# Swapping side chains on a nanobody against a bifunctional nuclease family protein

The target was a bifunctional nuclease family protein from Spirosoma foliorum, possibly a single domain of it.

Target sequence: MVMGYFEAQAIAIEMNALKATRPLTFDLLQTLLLAGNFSVKEIVIDAIINQLFYATVVLQTMDGELELDTIPSDAFVIALKNKAPMYIYRSVLKAYQDLELNKS

Its site included an acidic stretch of strand from Glu65 to Asp69, strand residues around Ala47, and Tyr89 with the helix that follows it. All structures and binding outcomes here were predicted computationally, not measured.

Starting nanobody: DVQLVESGGGVVQPGGSLRLSCVASGYTGGIKSAGWYRQAPGKEREKVAHISSRGNINYADSAKGRFTISRDESKNTVYLQMNSLRPEDTAAYYCRARGPNRPHLYWGQGTLVTVSS

Modelled complex:
């Protein structure tokens, strides 16, 4: 059902390229996660719609798990800052591969 | 507050079919995402099927082609149609879902499926 992950080093390079534009926003997010005693369990790329990817962040809390809808760029930063695994569903990967083969 | 109640489990012969239902109560606005998990004795719980919040449907390799997940938003119900059942499908089956207004994922209490002659 869930396969693969993105190369952590490539994600780190992309984060460094964006660092000057977003540091306070993600620092605030990390502070909120800490204040709530949330940990990042995983990130999943779980849809492709109109050639755009979508992501879900799964958080672990004292009372169970939370599922947050987001986009891949934010999910990548969250996964890197929290050293969380990143997954993509095989069905999503297949749908992307089919779109690339039929690209006009 | 929010409850998920599974039903439709039972004893069935190999090759048979069962349809599991998961009814959500306490949600306003229906089910945003949902999945079916199973746990056989002595095994870890595993995801069998999932509908993401954006409507993407995913199956475990062991279920692909035999199981179909669906939902009826008007009834706050998620289904798992299980066909061509095998003894290795014997497990407690659990629904997991969330509603549209909160990110919390809830578990049902489970329904037992036994595949044996």
């Amino acid at each position: 059902m869930v396969m693969g992950y993105f190369e952590a080093q490539a994600i780190a390079i992309e984060m460094n390229a964006l660092k000057a534009t977003r540091p306070l926003t993600f620092d605030l997010l990390q502070t909120l996660l800490l204040a709530g005693n949330f940990s990042v369990k995983e990130i999943v790329i779980d849809a492709i719609i109109n050639q755009l990817f979508y992501a879900t962040v799964v958080l672990q809390t004292m009372d169970g798990e939370l599922e947050l809808d987001t986009i891949p760029s934010d999910a990548f930063v969250i996964a890197l800052k929290n050293k969380a695994p990143m997954y993509i569903y095989r069905s999503v990967l297949k749908a992307y591969q089919d779109l690339e083969l039929n690209k006009s | 507050d929010v409850q998920l109640v599974e039903s439709g489990g039972g004893v069935v012969q190999p090759g048979g079919s069962l349809r599991l239902s998961c009814v959500a109560s306490g949600y306003t606005g229906g089910i945003k995402s949902a999945g079916w998990y199973r746990q056989a004795p002595g095994k870890e719980r595993e995801k069998v099927a999932h509908i993401s919040s954006r409507g993407n449907i995913n199956y475990a390799d062991s279920a692909k082609g035999r199981f179909t997940i669906s939902r009826d938003e008007s009834k706050n119900t998620v289904y798992l149609q299980m066909n061509s059942l095998r003894p290795e499908d014997t497990a407690a089956y659990y629904c997991r879902a969330r509603g549209p207004n909160r990110p919390h994922l809830y578990w049902g209490q489970g329904t037992l499926v036994t595949v044996s002659s």

Residues are numbered sequentially along each chain, not by an antibody scheme. Every swap was in the nanobody, and each variant was built on and compared with the current lead, initially the starting design.

## Variant 1

His50Arg replaced a CDR2 histidine hydrogen-bonded to the target's Tyr89, and Arg98Leu a CDR3 arginine salt-bridged to its Glu67 and Asp69. Predicted binding was far weaker. No reliable pose emerged. Leucine cannot pair with those acids, though the larger side chain at 50 may also have hurt.

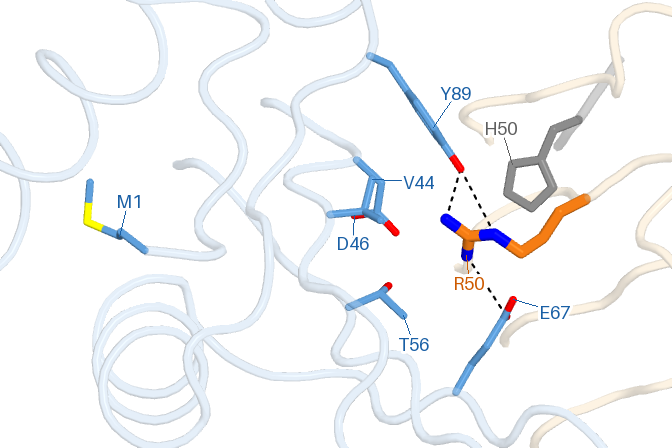
His50Arg near target Tyr89, with the old side chain gray, the new one orange and target residues blue. Throughout, dashed lines are the polar contacts of just the one model drawn; the discussion ignores those that don't recur across predictions.

## Variant 2

Asn56Tyr changed a CDR2 residue touching target Ala47 and Ser91, while Arg98Asn removed the arginine facing Glu67 and Asp69. The variant ranked lower. Its placement was uncertain, so the tyrosine could not be judged apart from the lost charge.

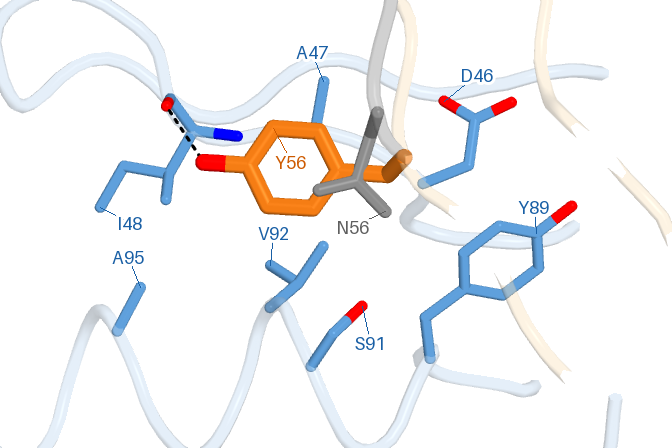
Asn56Tyr near target Ala47, Ile48 and Ser91.

## Variant 3

Arg98Asn returned with Arg54Tyr, Asn58Tyr and Pro103Phe. On the target, Arg54 had lain against Ala47, Ile49 and Tyr54, Asn58 against Met1, Tyr89 and Ser91, and Pro103 against Leu66 and Leu68. The set was expected to reduce affinity sharply. It found no dependable pose, perhaps because bulky rings compounded the missing salt bridges.

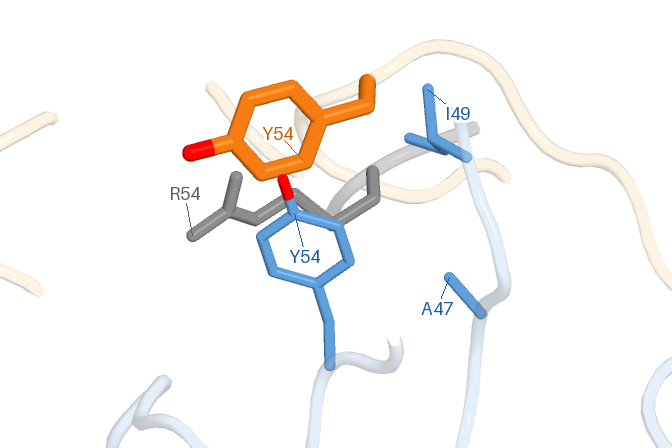
Arg54Tyr beside target Ala47, Ile49 and Tyr54.

## Variant 4

Asn56Trp and Ile57Trp altered neighbours in CDR2. Asn56 had touched target Ala47 and hydrogen-bonded to Ser91, which Ile57 only grazed. Predicted binding was stronger, making this the current lead.

Trp56 spread across target Ala47, Ile48, Tyr89, Ser91, Val92 and Ala95, and hydrogen-bonded to the Ile48 backbone. Trp57 rested on Ser91 and bonded to it through its own backbone. Covering the largely nonpolar patch between strand and helix probably helped, although the swaps were not separated.

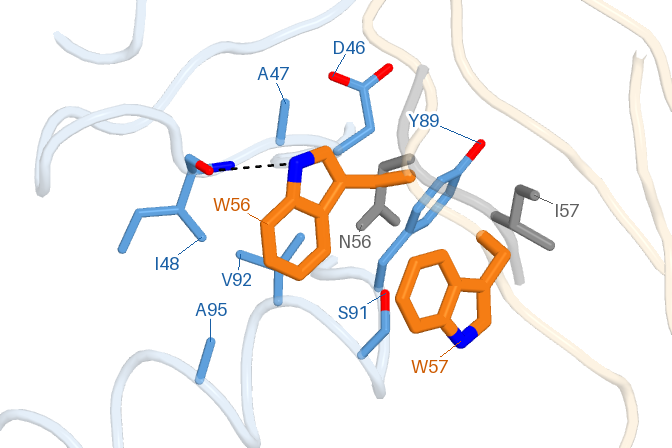
Asn56Trp and Ile57Trp near target Ala47, Ile48, Tyr89 and Ser91.

## Variant 5

Next came Ser52Asn and Asn58Asp. Ser52 had touched target Asp46 and Tyr89, while Asn58 met Tyr89 and the Arg90 backbone. The pair ranked higher and became the current lead.

Asn52 kept a hydrogen bond to the Asp46 backbone. Asp58 retained its predecessor's contacts and also leaned on Arg90, whose positive charge may suit an acid. Elsewhere, hydrogen bonds were both gained and lost, leaving the cause unclear.

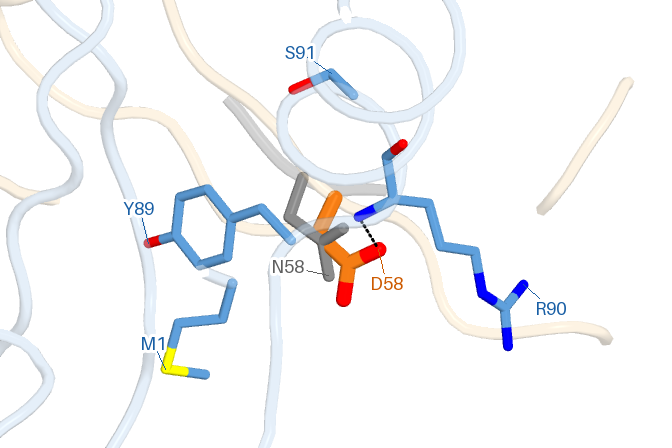
Asn58Asp beside target Met1, Tyr89 and Arg90.

## Variant 6

Trp57Met, Asp58Asn and Tyr59Ile altered residues facing target Tyr89, Arg90 and Ser91, and His104Tyr changed one resting on Leu66. Predicted binding was weaker.

Met57 scarcely reached Ser91, and Asn58 and Ile59 lost touch with Arg90. Tyr104 added contacts with target Asp63 and Gly64, but these apparently could not offset a looser hold on the helix.

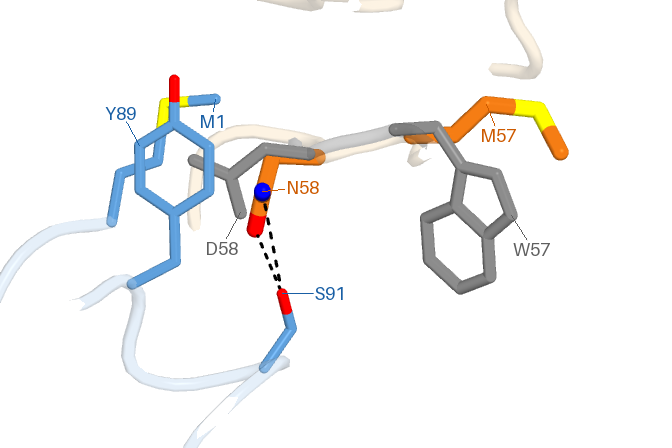
Asp58Asn and Trp57Met near target Tyr89 and Ser91, with the old binder laid onto the new pose.

## Variant 7

Ser33Thr changed a CDR1 residue hydrogen-bonded to target Glu67, and His104Arg replaced the histidine on Leu66. Together they were expected to reduce affinity.

Thr33 kept the bond, and Arg104 added one to the target's Asp63 backbone. The nanobody's Pro103 slipped off Leu68, but the contacts did not clearly explain the decline.

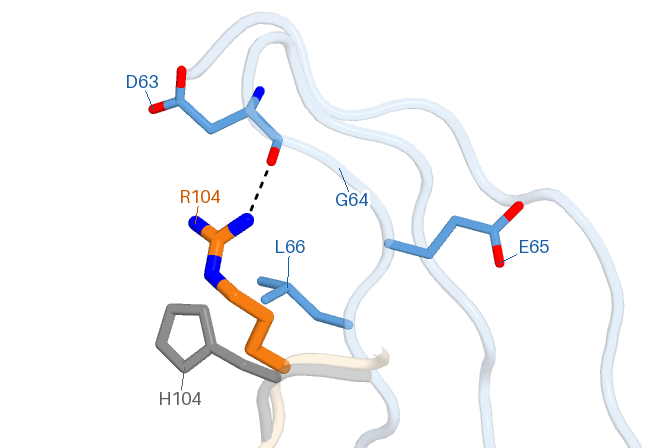
His104Arg near target Asp63 and Leu66.

## Variant 8

Asn52Phe replaced the residue bonded to target Asp46, and Arg98Lys the one paired with Glu67 and Asp69. Pro103Val and Leu105Met changed residues making backbone hydrogen bonds to Glu67 and Glu65, respectively. This variant ranked far lower.

No trustworthy pose was obtained. Lysine keeps the charge but may span two acids less well than arginine, and phenylalanine lacks asparagine's polar group.

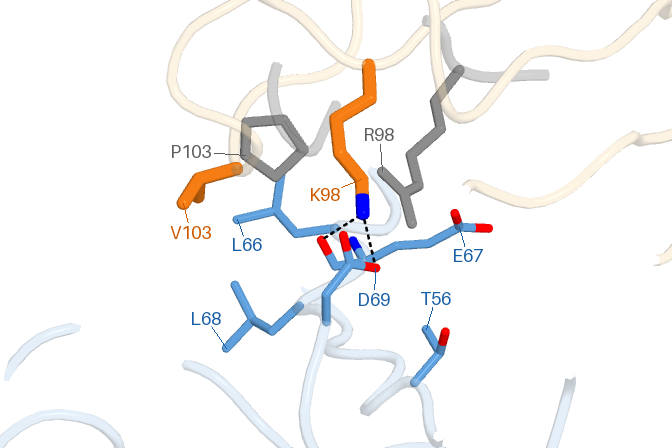
Arg98Lys and Pro103Val beside target Glu67, Leu68 and Asp69.

## Variant 9

Ser33Leu, Asn52Thr, Asp58Glu and Leu105Ala changed residues hydrogen-bonded to target Glu67, Asp46, Arg90 and Glu65, respectively. Predicted binding was much weaker. Without a settled pose, no single cause stood out, though leucine could not have supplied serine's hydroxyl.

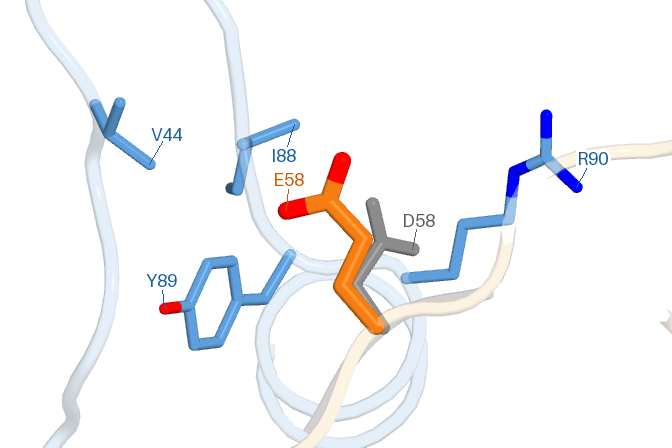
Asp58Glu near target Tyr89 and Arg90, with the variant laid onto the earlier design's pose.

## Variant 10

Trp56Phe shrank the ring covering the target's Ala47 patch, and Arg98Met neutralized the partner of Glu67 and Asp69. A large reduction in affinity was expected.

Phe56 no longer reached target Tyr89 or Ala95. Met98 still lay against Glu67 but formed no salt bridges, suggesting that length could not substitute for charge. Either loss may have mattered.

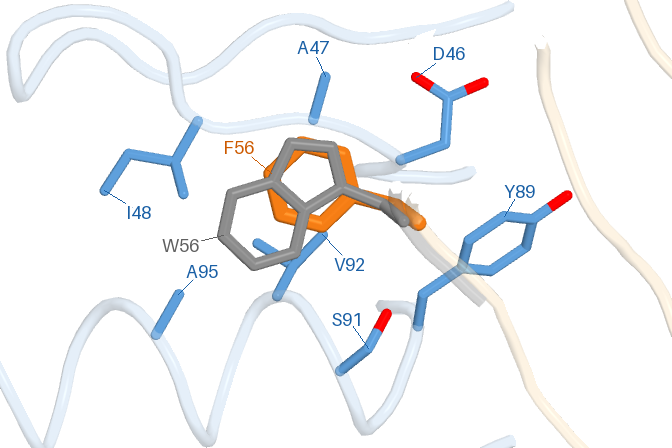
Trp56Phe among target Ala47, Ile48, Tyr89 and Val92.

## Variant 11

Trp56Leu replaced the same tryptophan, and Asp58Tyr the acid beside target Tyr89 and Arg90. The design ranked far lower.

The nanobody shifted, leaving Leu56 touching only Ala47 and Tyr58 only Tyr89, while its Trp57 came away from Ser91. Hydrophobic character alone seemed insufficient to hold CDR2 against the helix.

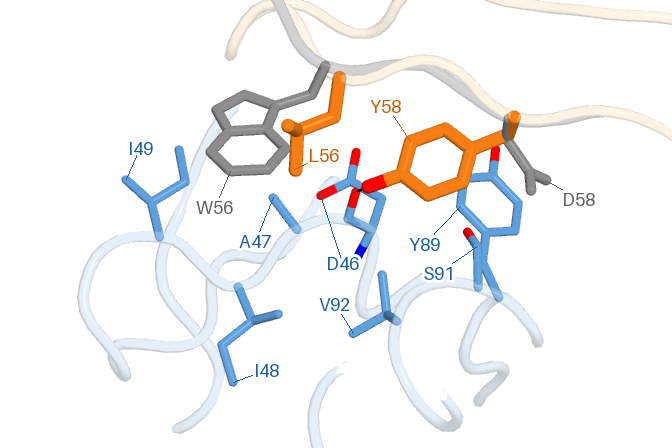
Trp56Leu and Asp58Tyr near target Ala47 and Tyr89, with the old binder laid onto the new pose.

## Variant 12

Ser33Gly removed the hydroxyl bonded to target Glu67, and Asp58Lys reversed the charge beside Arg90. Predicted binding was far weaker. The pose was unresolved, but repulsion from Arg90 and the missing hydrogen bond were both plausible causes.

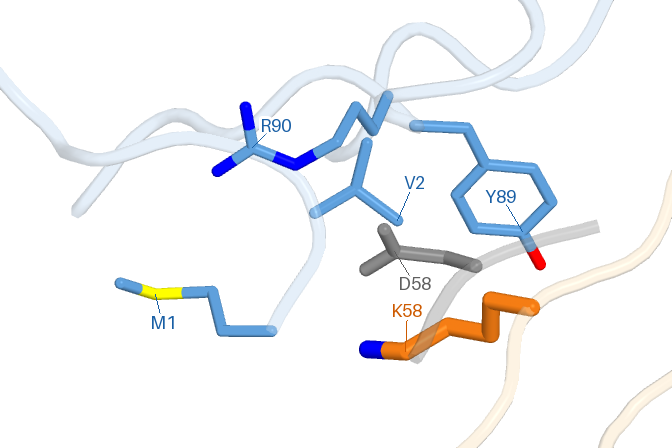
Asp58Lys near target Met1, Tyr89 and Arg90.

## Variant 13

Lys32Arg changed a CDR1 residue salt-bridged to target Asp69. In CDR3, Asn101Gly replaced a residue with no lasting contact, while Pro103Val and His104Arg changed those lying along Leu66 and Leu68. The combination was expected to enhance affinity and became the current lead.

Arg32 kept the salt bridge, and Gly101 stayed clear of the target. Val103 retained Leu68 and the backbone bond to Glu67, while Arg104 lay on Leu66 and bonded to the Asp63 backbone. Both Val103 and Arg104 had appeared in lower-ranked variants, so any benefit may have depended on context, perhaps on glycine letting the loop adjust.

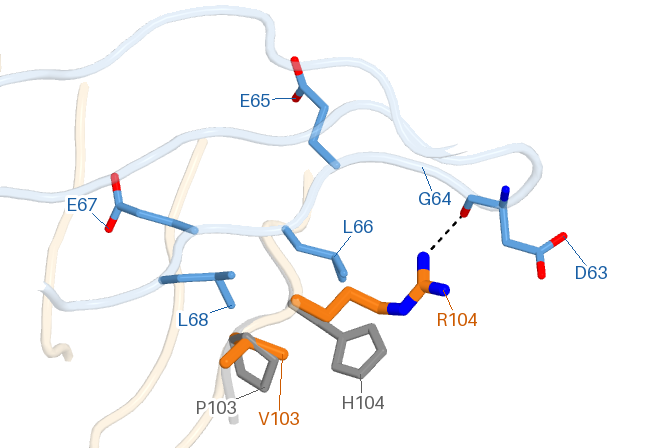
Pro103Val and His104Arg along target Asp63 to Leu68.

## Variant 14

Arg32Lys reverted the partner of target Asp69. Arg54Tyr, Trp56Ser and Asp58Tyr changed residues on Ile49 and Tyr54, on the Ala47 patch, and on Met1, Tyr89 and Arg90, respectively. The result ranked far lower.

Lys32 hardly reached Asp69, and the new tyrosine at 54 lost the target's Tyr54. Ser56 made only a bond to the Asp46 backbone, and Tyr58 kept only Tyr89. Uncovering the nonpolar patch probably contributed.

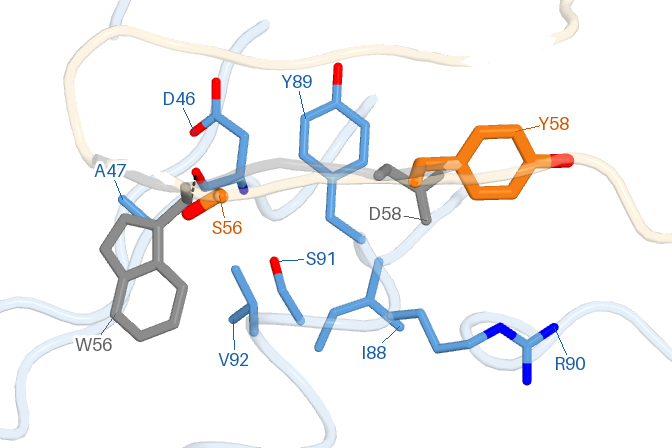
Trp56Ser and Asp58Tyr near target Asp46, Tyr89 and Arg90.

## Variant 15

Gly30Ser altered a CDR1 position without persistent target contact, and Arg54Tyr again replaced the arginine on target Ala47, Ile49 and Tyr54. Predicted binding was weaker.

Ser30 stayed off the target, and the new tyrosine touched only Ile49. Despite added contacts nearby, a rigid ring may have fitted less well than arginine's flexible chain, though an effect of Ser30 on its loop remained possible.

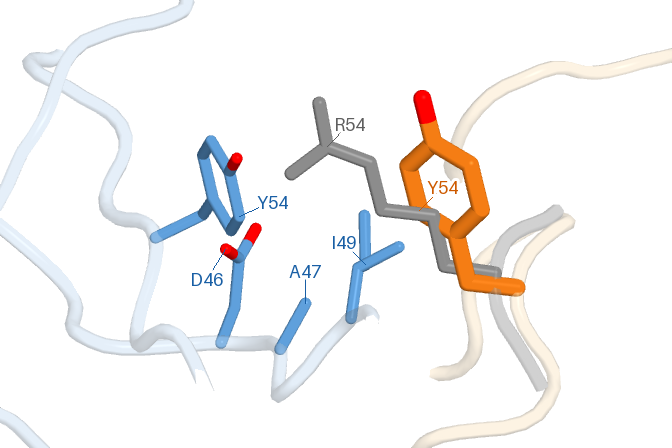
Arg54Tyr beside target Ala47, Ile49 and Tyr54.

## Variant 16

Asp58Glu lengthened the acid bonded to the target's Met1 and Arg90 backbones. Arg98Gly, Val103Tyr and Leu105Pro changed residues gripping the strand from Glu65 to Asp69. These swaps were expected to reduce affinity greatly.

No convincing pose remained. Glycine cannot form salt bridges, and proline lacks the backbone NH used in strand pairing, so CDR3 probably lost its hold.

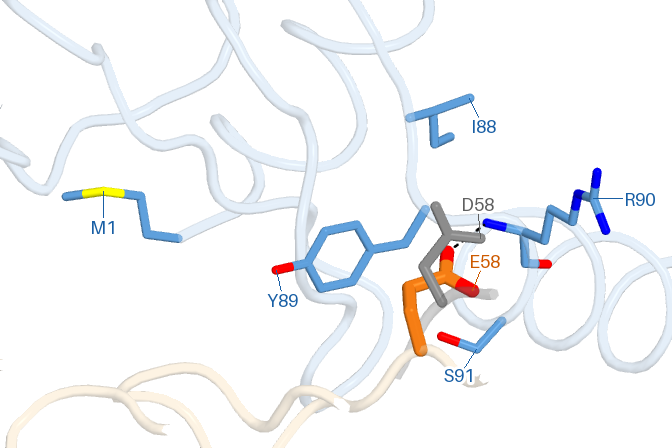
Asp58Glu near target Met1, Tyr89 and Arg90.

## The best design

Variant 13 was the best overall, ranking far higher than the start with a confidently predicted interface. It carried Lys32Arg, Ser52Asn, Asn56Trp, Ile57Trp, Asn58Asp, Asn101Gly, Pro103Val and His104Arg.

Final nanobody: DVQLVESGGGVVQPGGSLRLSCVASGYTGGIRSAGWYRQAPGKEREKVAHINSRGWWDYADSAKGRFTISRDESKNTVYLQMNSLRPEDTAAYYCRARGPGRVRLYWGQGTLVTVSS

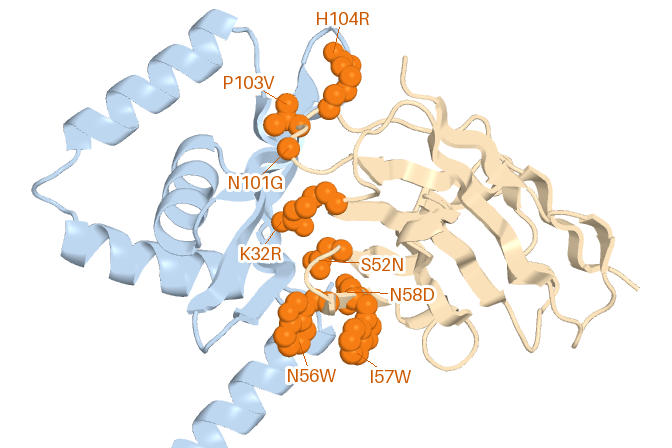
The final complex, with the target pale blue, the nanobody pale orange and side chains that differ from the start as orange spheres.

## What this target wants

Along the target's acidic strand, the predictions favored positive charge and backbone pairing. Nanobody Arg98 bridged Glu67 and Asp69, supported by Arg32 on Asp69, Arg96 on Glu65 and a small hydroxyl at 33 on Glu67. Val103 and Leu105 paired with the strand's backbone, while Arg104 covered Leu66.

Between the target's Ala47 and its helix, they favored a broad tryptophan at nanobody position 56, with Trp57 on Ser91. Asn52 bonded to the Asp46 backbone, Arg54 lay across Ile49 and Tyr54, and a short acid at 58 sat beside Arg90.

The predictions argued against replacing Arg98, shrinking Trp56, putting tyrosine at 54, or placing longer or positive side chains at 58. Because swaps always came in groups, these preferences are inferences from recurring patterns.